Engineer: The target is a DUF192 domain-containing protein from Betaproteobacteria: MRNSSVLRGLFVAALVWASPAVPACAQELKTVELGIAGHRLVAEVAATQATRTTGLMNRFSLKPDHGMLFVFPEEQPMAFWMHNTYVPLSIAFIAADGHILNIEDMAPLTESTHPSRGQALYALEMKKGWFAERGISAGAQIEGIDKAPKARE

The starting minibinder is: EELDEANAIEYEFRRREGDADRPLLEALRKLEGRTDPALAFGRPARLSVERERDEDGRPFYRVVIVMNPGRIVPDEGQARYRVRRVAAAQ

The two are predicted to dock like this:
Amino acid sequence: MRNSSVLRGLFVAALVWASPAVPACAQELKTVELGIAGHRLVAEVAATQATRTTGLMNRFSLKPDHGMLFVFPEEQPMAFWMHNTYVPLSIAFIAADGHILNIEDMAPLTESTHPSRGQALYALEMKKGWFAERGISAGAQIEGIDKAPKARE
Amino acid sequence: EELDEANAIEYEFRRREGDADRPLLEALRKLEGRTDPALAFGRPARLSVERERDEDGRPFYRVVIVMNPGRIVPDEGQARYRVRRVAAAQ
């Protein structure tokens, strides 16, 4: 039995929380600090199937230099789209060794797909333009990615 | 999470029979004719696998994956979608 089902039970057990108006499913994910080409960022880590599926859906803003790091159990080709995603985003697909494969800009609520260029183990989403404004492109190395939580089943 | 048929998305690709990707081919054969849910990227999905013939009579598997919408979708245009169920572990 996986611990994630216990965490889902905590969502259902909202009666335990007397003070916040926010549902249990809105609790923040763990974060990791990353560096790219001398620039720092803080990423919420989506390392479970449920959190990767949700991503940044239904978020309406991001803090400056904040984003989301998707962590997968195995390298694989993949694509993202902007279903129920209101924040304009750029996504960097990242190989297992931590280098960026490609970066795609994604417009809110569009259904076009944005594929990885090859096998990715991670995807990093930041506000649209974040990478370009800092001169970050394919081939750049992500610092600190080894400290991110590993994918959990 | 349960598959929501009314809002689910459908992906279809073709996989020819051959020596390449034997583990994938073996997985597809085991799935032929099944409608049971399967996990794609760790998500509930319904897969159907049918063996068909093209206009030249050559056999291929038609793979259809139906899954709830999420942020991640199969790679439609760069490589053949691979079934990532236990097939890679079997």
């Amino acid at each position: 039995m996986r611990n994630s089902s216990v965490l889902r039970g905590l969502f259902v057990a909202a009666l335990v929380w007397a003070s916040p108006a926010v549902p249990a499913c809105a609790q923040e994910l763990k974060t990791v600090e990353l560096g790219i080409a001398g620039h720092r960022l803080v990423a919420e880590v989506a390392a479970t199937q449920a959190t990767r599926t949700t991503g940044l859906m239904n978020r309406f803003s991001l803090k400056p230099d904040h984003g989301m790091l998707f962590v997968f159990p195995e390298e694989q080709p993949m694509a993202f789209w902007m279903h129920n995603t209101y924040v304009p985003l750029s996504i960097a697909f990242i190989a297992a060794d931590g280098h960026i494969l490609n970066i795609e800009d994604m417009a809110p609520l569009t259904e076009s797909t944005h594929p990885s260029r090859g096998q990715a183990l991670y995807a990093l989403e930041m506000k649209k333009g974040w990478f370009a404004e800092r001169g970050i492109s394919a081939g750049a190395q992500i610092e600190g990615i080894d400290k991110a939580p590993k994918a959990r089943e | 999470e349960e598959l929501d048929e009314a809002n689910a998305i459908e992906y279809e690709f073709r996989r020819r029979e051959g020596d390449a990707d034997r583990p994938l081919l073996e997985a597809l054969r085991k799935l032929e004719g099944r409608t049971d849910p399967a996990l794609a990227f760790g998500r509930p999905a319904r897969l159907s696998v049918e063996r068909e013939r093209d206009e030249d009579g050559r056999p291929f598997y038609r793979v259809v994956i139906v899954m709830n919408p999420g942020r991640i979708v199969p790679d439609e245009g760069q490589a053949r979608y691979r079934v990532r169920r236990v097939a890679a572990a079997q």

Analyst: All structures and binding outcomes here come from computation rather than measurement.

Engineer: The first candidate changes binder Tyr11 to Phe, Asp75 to Ser and Tyr81 to Trp. Neither tyrosine has a steady target contact, while loop residue Asp75 rests against target Pro77 and Met78. What happens?

Analyst: Predicted binding is greatly improved, and this becomes the baseline. Ser75 keeps those contacts, binder Trp81 grazes target Thr113, and Phe11 has no steady partner. The pose shifts, bringing binder Phe41 against target Met78. That nonpolar contact may help, but no single change can be credited.

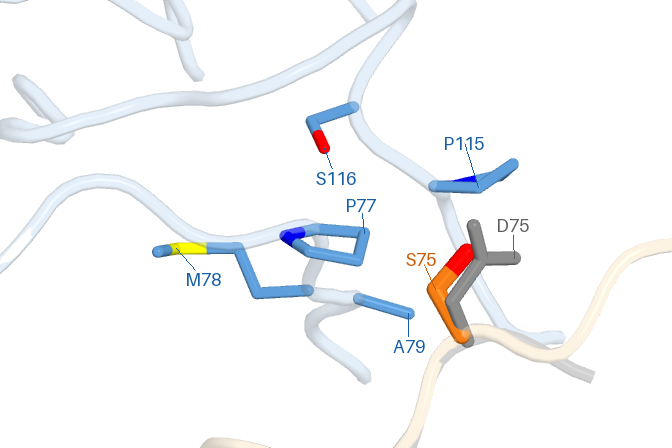
Binder Asp75 to Ser near target Pro77 and Met78, with the old side chain gray, the new orange and target residues blue. The close-ups each come from a single predicted structure, whose polar contacts are dashed; only those that persist from model to model count as bonds in the text.

Engineer: What about binder Gly42 to Asp, Ile72 to Pro and Ser75 to Phe? Gly42 brushes target Gln49, Ile72 nestles against target Arg52, Phe72 and Phe80, and Ser75 meets target Pro77 and Met78.

Analyst: This comes out far behind in the prediction, with no reliable bound arrangement. Proline may distort the loop and sacrifice isoleucine's fit against the aromatic rings.

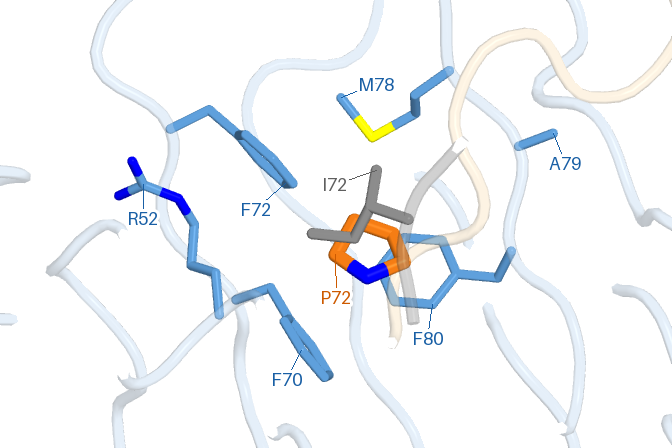
Binder Ile72 to Pro, overlaid on the baseline pose near target Arg52, Phe72 and Phe80.

Engineer: And binder Arg71 to Lys, Pro74 to Gln and Val83 to Ala? Loop residue Arg71 pairs its backbone with target Thr53 and Trp81, lies against target Met57 and Phe80, hydrogen-bonds to target Thr85 and forms a salt bridge with target Glu125. Pro74 skims target Ala79, and Val83 touches target Trp81.

Analyst: Predicted binding is sharply reduced, and the binder's placement is uncertain. Lysine keeps the charge but may not reproduce arginine's reach and hydrogen bonds.

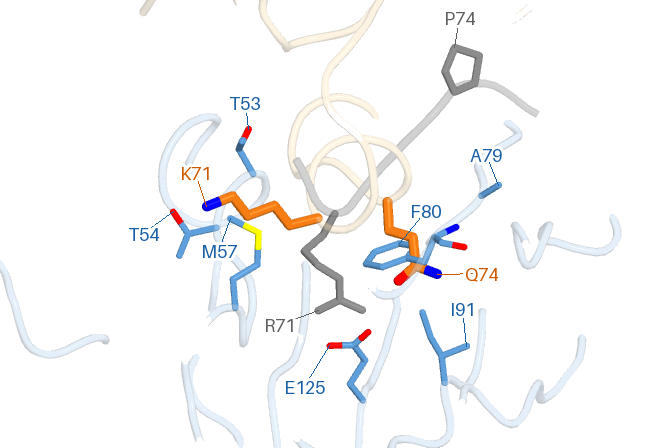
Binder Arg71 to Lys and Pro74 to Gln, overlaid on the baseline pose near target Ala79 and Glu125.

Engineer: Suppose we change that same binder Arg71 to Met, with Val73 to Glu and Ser75 to Asp? Val73 pairs its backbone with target Ala79 and touches target Trp81 and Thr113.

Analyst: That is expected to reduce affinity greatly, and no dependable pose emerges. Methionine cannot form the salt bridge, and glutamate probably suits valine's largely nonpolar surroundings poorly.

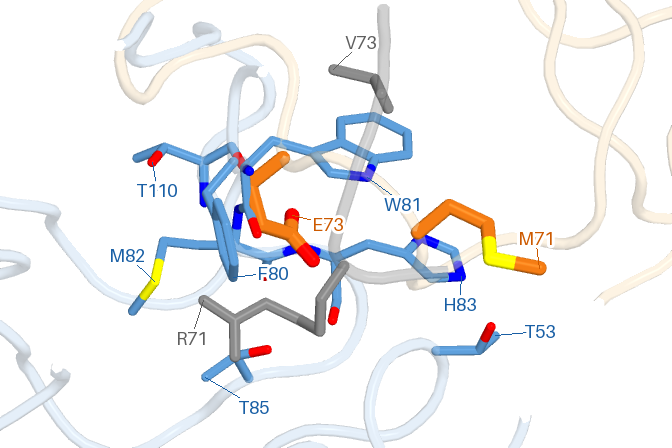
Binder Arg71 to Met and Val73 to Glu, overlaid on the baseline pose near target Phe80 and Trp81.

Engineer: How about binder Ala38 to Leu, Arg71 to Glu and Val73 to Leu? Alongside those two loop positions, this alters a strand residue that grazes target Gln76.

Analyst: It is predicted to bind much more weakly, without a convincing complex. Glutamate at 71 could repel target Glu125, though the leucines may contribute.

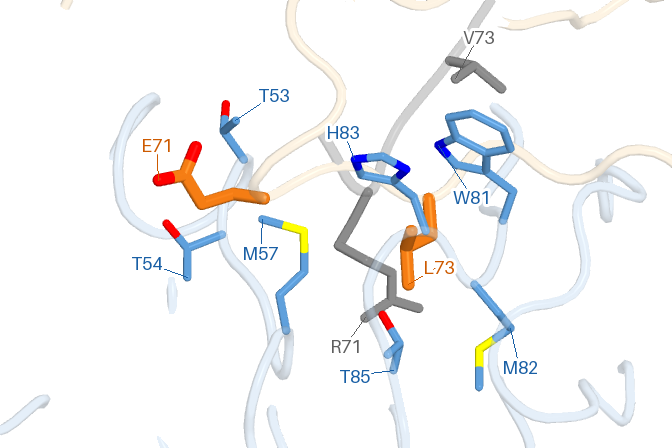
Binder Arg71 to Glu and Val73 to Leu, overlaid on the baseline pose near target Met57 and Trp81.

Engineer: Take binder Phe41 to Asn, Arg71 to Ile and Trp81 to Leu. Phe41 lies against target Phe72, Gln76 and Met78, Arg71 bridges to target Glu125, and the tryptophan skims target Thr113.

Analyst: The prediction puts it far behind, with no trustworthy placement. Losing arginine's polar network together with an aromatic contact is a plausible cause.

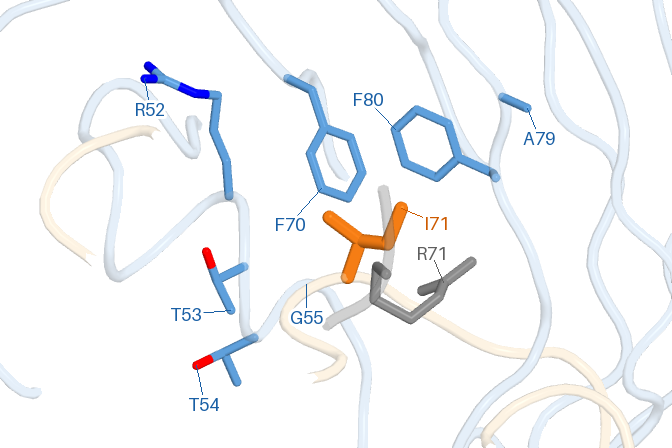
Binder Arg71 to Ile, overlaid on the baseline pose near target Thr53 and Phe80.

Engineer: What if binder Phe41 to Asn comes with Ile9 to Val and Pro69 to Asn? Strand residue Ile9 touches target Trp81, and loop residue Pro69 touches target His83.

Analyst: Predicted binding is again greatly reduced, and the pose is unresolved. Each change removes nonpolar surface, suggesting that Arg71 needs support from the surrounding packing.

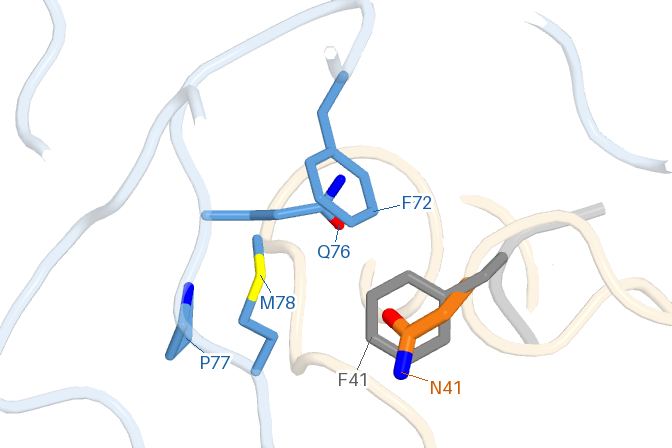
Binder Phe41 to Asn, overlaid on the baseline pose near target Phe72 and Met78.

Engineer: And binder Phe41 to Lys, Val73 to Pro and Pro74 to Phe? Phe41 sits by target Phe72 and Met78, the other two by target Ala79.

Analyst: Expected affinity falls steeply, with no clear docking position. Proline lacks a backbone amide hydrogen, so it may disrupt the pairing with target Ala79.

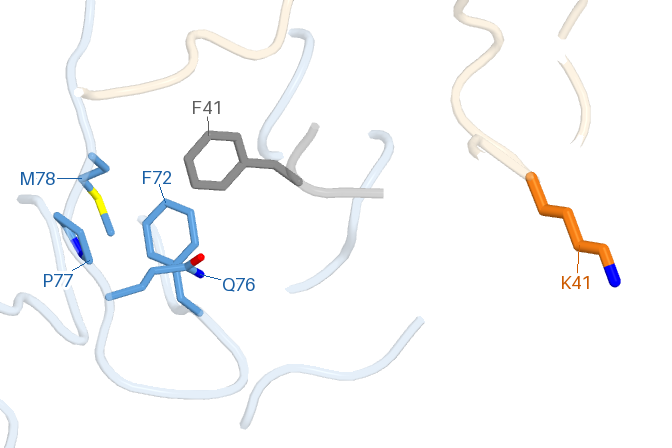
Binder Phe41 to Lys, overlaid on the baseline pose near target Phe72, Gln76 and Met78.

Engineer: Consider binder Arg15 to Phe, Phe41 to His and Gly77 to Glu. Only Phe41 has steady contacts, with target Phe72, Gln76 and Met78.

Analyst: This comes out far ahead in the prediction and becomes the baseline. His41 retains only target Phe72, and Phe15 has no steady partner. Binder helix residues Glu77 and Gln78 now meet target Pro77, with Gln78 hydrogen-bonding to its backbone. Binder Val73 gains target Phe80, while binder Ser75 and Val83 leave target Met78 and Trp81, respectively. Closer engagement around target Pro77 may explain the gain.

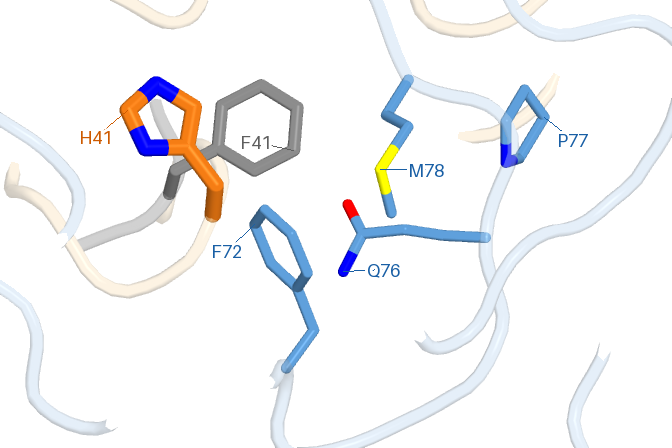
Binder Phe41 to His near target Phe72, Gln76 and Met78.

Engineer: Next are binder Ile72 to Leu, Ser75 to Gln and Trp81 to Ile. Ile72 contacts target Arg52, Phe72 and Phe80, and Ser75 brushes target Ala79, Thr113 and Pro115. The tryptophan now lies along target Glu74, Gln76 and Pro77.

Analyst: Much weaker binding is predicted, with no credible pose. Leucine's different branching may fit poorly at 72, and isoleucine at 81 lacks tryptophan's broad face.

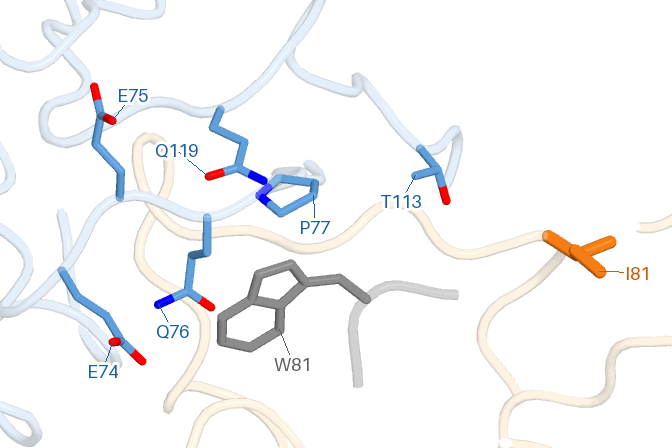
Binder Trp81 to Ile, overlaid on the baseline pose near target Glu74, Gln76 and Pro77.

Engineer: What about binder Pro69 to Ser, Gly70 to Arg and Arg71 to Asn? Pro69 meets target His83, Gly70's backbone hydrogen-bonds to target Trp81, and Arg71 reaches target Thr85 and Glu125.

Analyst: Predicted binding is greatly reduced. Ser69 only grazes target Trp81. Arg70 leans on target Thr53 and Met57, Asn71 hydrogen-bonds to the backbone of target Arg52 and Thr53, and both keep backbone bonds to target Trp81. The salt bridge is gone, so an arginine next door apparently cannot substitute.

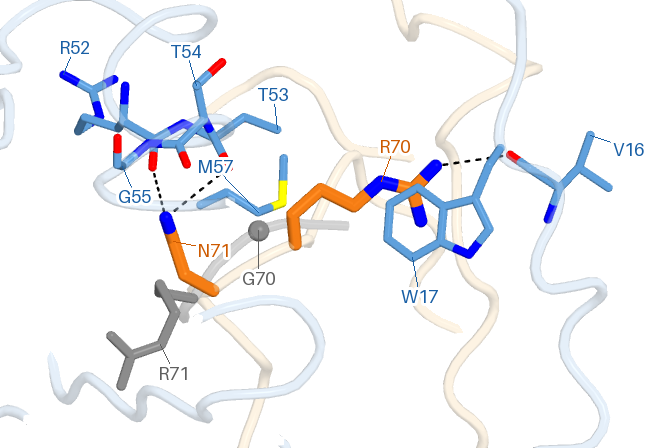
Binder Arg71 to Asn and Gly70 to Arg near target Arg52, Thr53 and Met57, with the old binder overlaid on the new pose.

Engineer: And binder Asp36 to Leu and Arg58 to Glu in the strands, with Val83 to Ala in the helix? None steadily touches the target.

Analyst: These are expected to enhance affinity, and all carry into the baseline. The new residues make no steady target contact either, and binder His41 loses target Phe72. The contacts don't explain this gain.

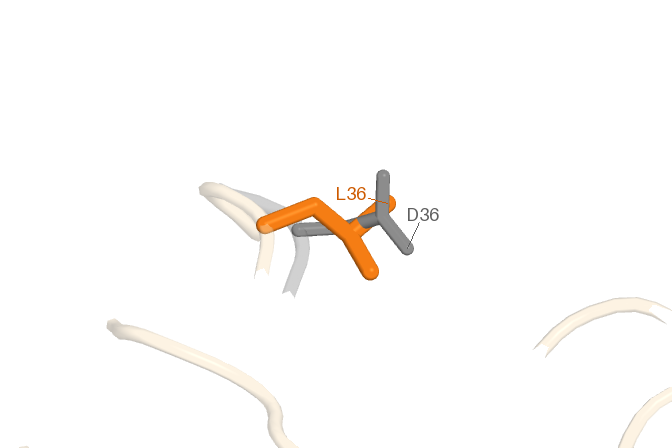
Binder Asp36 to Leu, with the old binder overlaid on the new pose and no target residue close enough to draw.

Engineer: How do binder Glu1 to Ser, His41 to Leu and Trp81 to Tyr fare? Glu1 hydrogen-bonds to target Gln49. His41 now hydrogen-bonds to target Gln76 and touches target Met78, while the tryptophan spans target Glu74, Gln76, Pro77 and Gln119.

Analyst: They fall far behind in the prediction. Ser1 merely brushes target Gln49, and Tyr81 keeps only target Gln76 and Pro77. Leu41 retains both partners, hydrogen-bonding through its backbone. Binder Arg43 and Pro69 lose target Thr53 and His83, respectively. Several small losses probably add up.

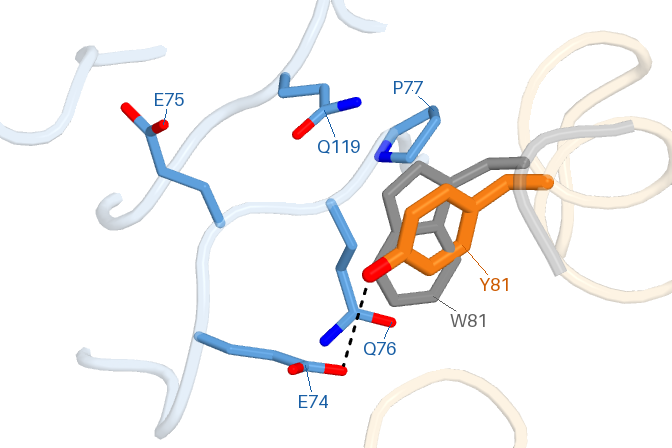
Binder Trp81 to Tyr near target Glu74, Gln76, Pro77 and Gln119.

Engineer: Consider binder Gly42 to Asn, Glu77 to Phe and Arg85 to Val. Gly42 skims target Gln49, Glu77 rests on target Pro77, and helix residue Arg85 forms a salt bridge with target Glu74.

Analyst: Predicted affinity drops sharply, leaving no reliable pose. Valine cannot keep the charge pairing, which may matter, as may crowding from the other changes.

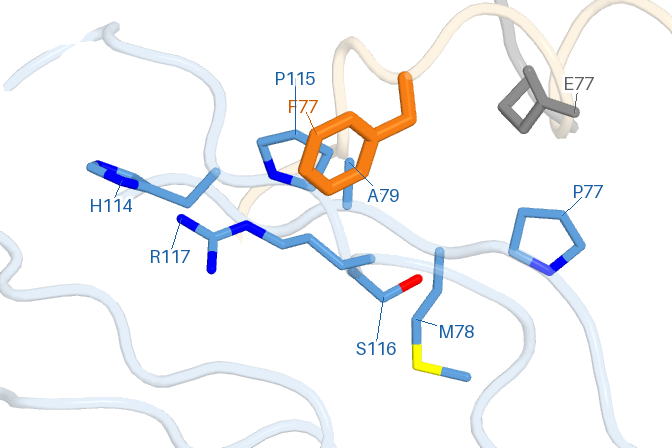
Binder Glu77 to Phe, overlaid on the baseline pose near target Pro77 and Pro115.

Engineer: And binder Arg85 to Val with Ile9 to Glu and Arg43 to Lys? Ile9 contacts target Trp81, and strand residue Arg43 lies against target Gln49 and Thr53.

Analyst: It is predicted to bind far more weakly, with its placement unresolved. Beyond removing the salt bridge, putting a charge against the target's tryptophan is probably costly.

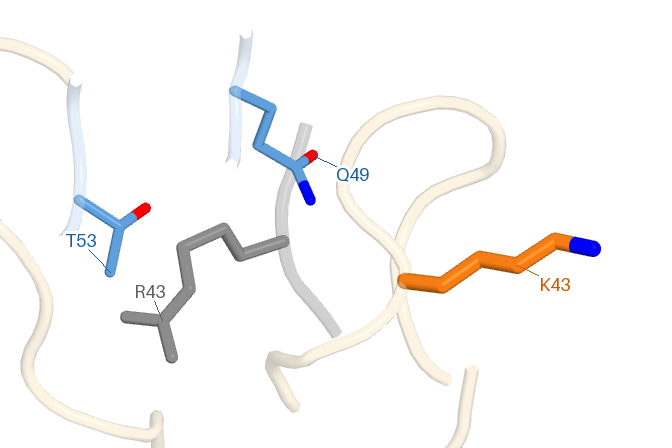
Binder Arg43 to Lys, overlaid on the baseline pose near target Gln49 and Thr53.

Engineer: Which design is best overall?

Analyst: The one combining binder Tyr11 to Phe, Arg15 to Phe, Asp36 to Leu, Phe41 to His, Arg58 to Glu, Asp75 to Ser, Gly77 to Glu, Tyr81 to Trp and Val83 to Ala. It has a confidently modelled interface and is predicted to bind much more tightly than the start.

Its sequence is: EELDEANAIEFEFRFREGDADRPLLEALRKLEGRTLPALAHGRPARLSVERERDEDGEPFYRVVIVMNPGRIVPSEEQARWRARRVAAAQ

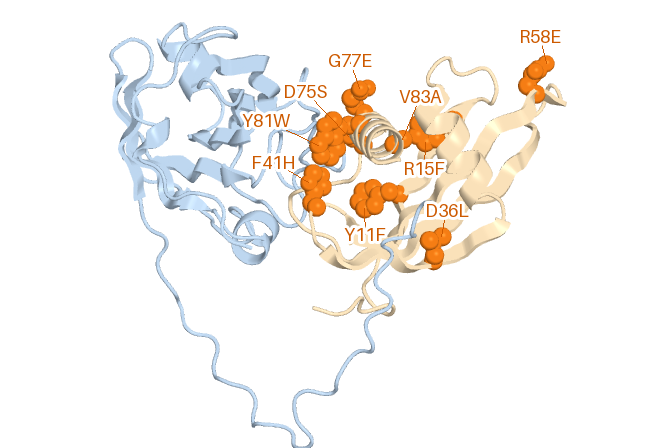
The final complex, with the target pale blue, the binder pale orange and side chains that differ from the start as orange spheres.

Engineer: What does this target want from a binder?

Analyst: The predictions favor a binder loop at 69–73 that hydrogen-bonds to the backbone of target Thr53, Ala79 and Trp81. Within it, they favor Pro69 against target His83, Arg71 reaching target Glu125, and branched, nonpolar Ile72 and Val73 against the target's aromatic rings.

Around that loop, binder Ile9 and Phe11 give target Trp81 nonpolar cover, binder His41 offers a hydrogen-bonding ring beside target Gln76 and Met78, and binder Glu1 and Arg43 engage target Gln49. The binder's helix supplies Glu77 and a broad Trp81 against target Pro77, plus positive Arg85 for target Glu74.

The predictions argue against replacing binder Arg71, putting proline at 72 or 73, adding negative charge at 9 or 73, or shrinking binder Trp81. Because the changes all come in groups, each preference remains an inference.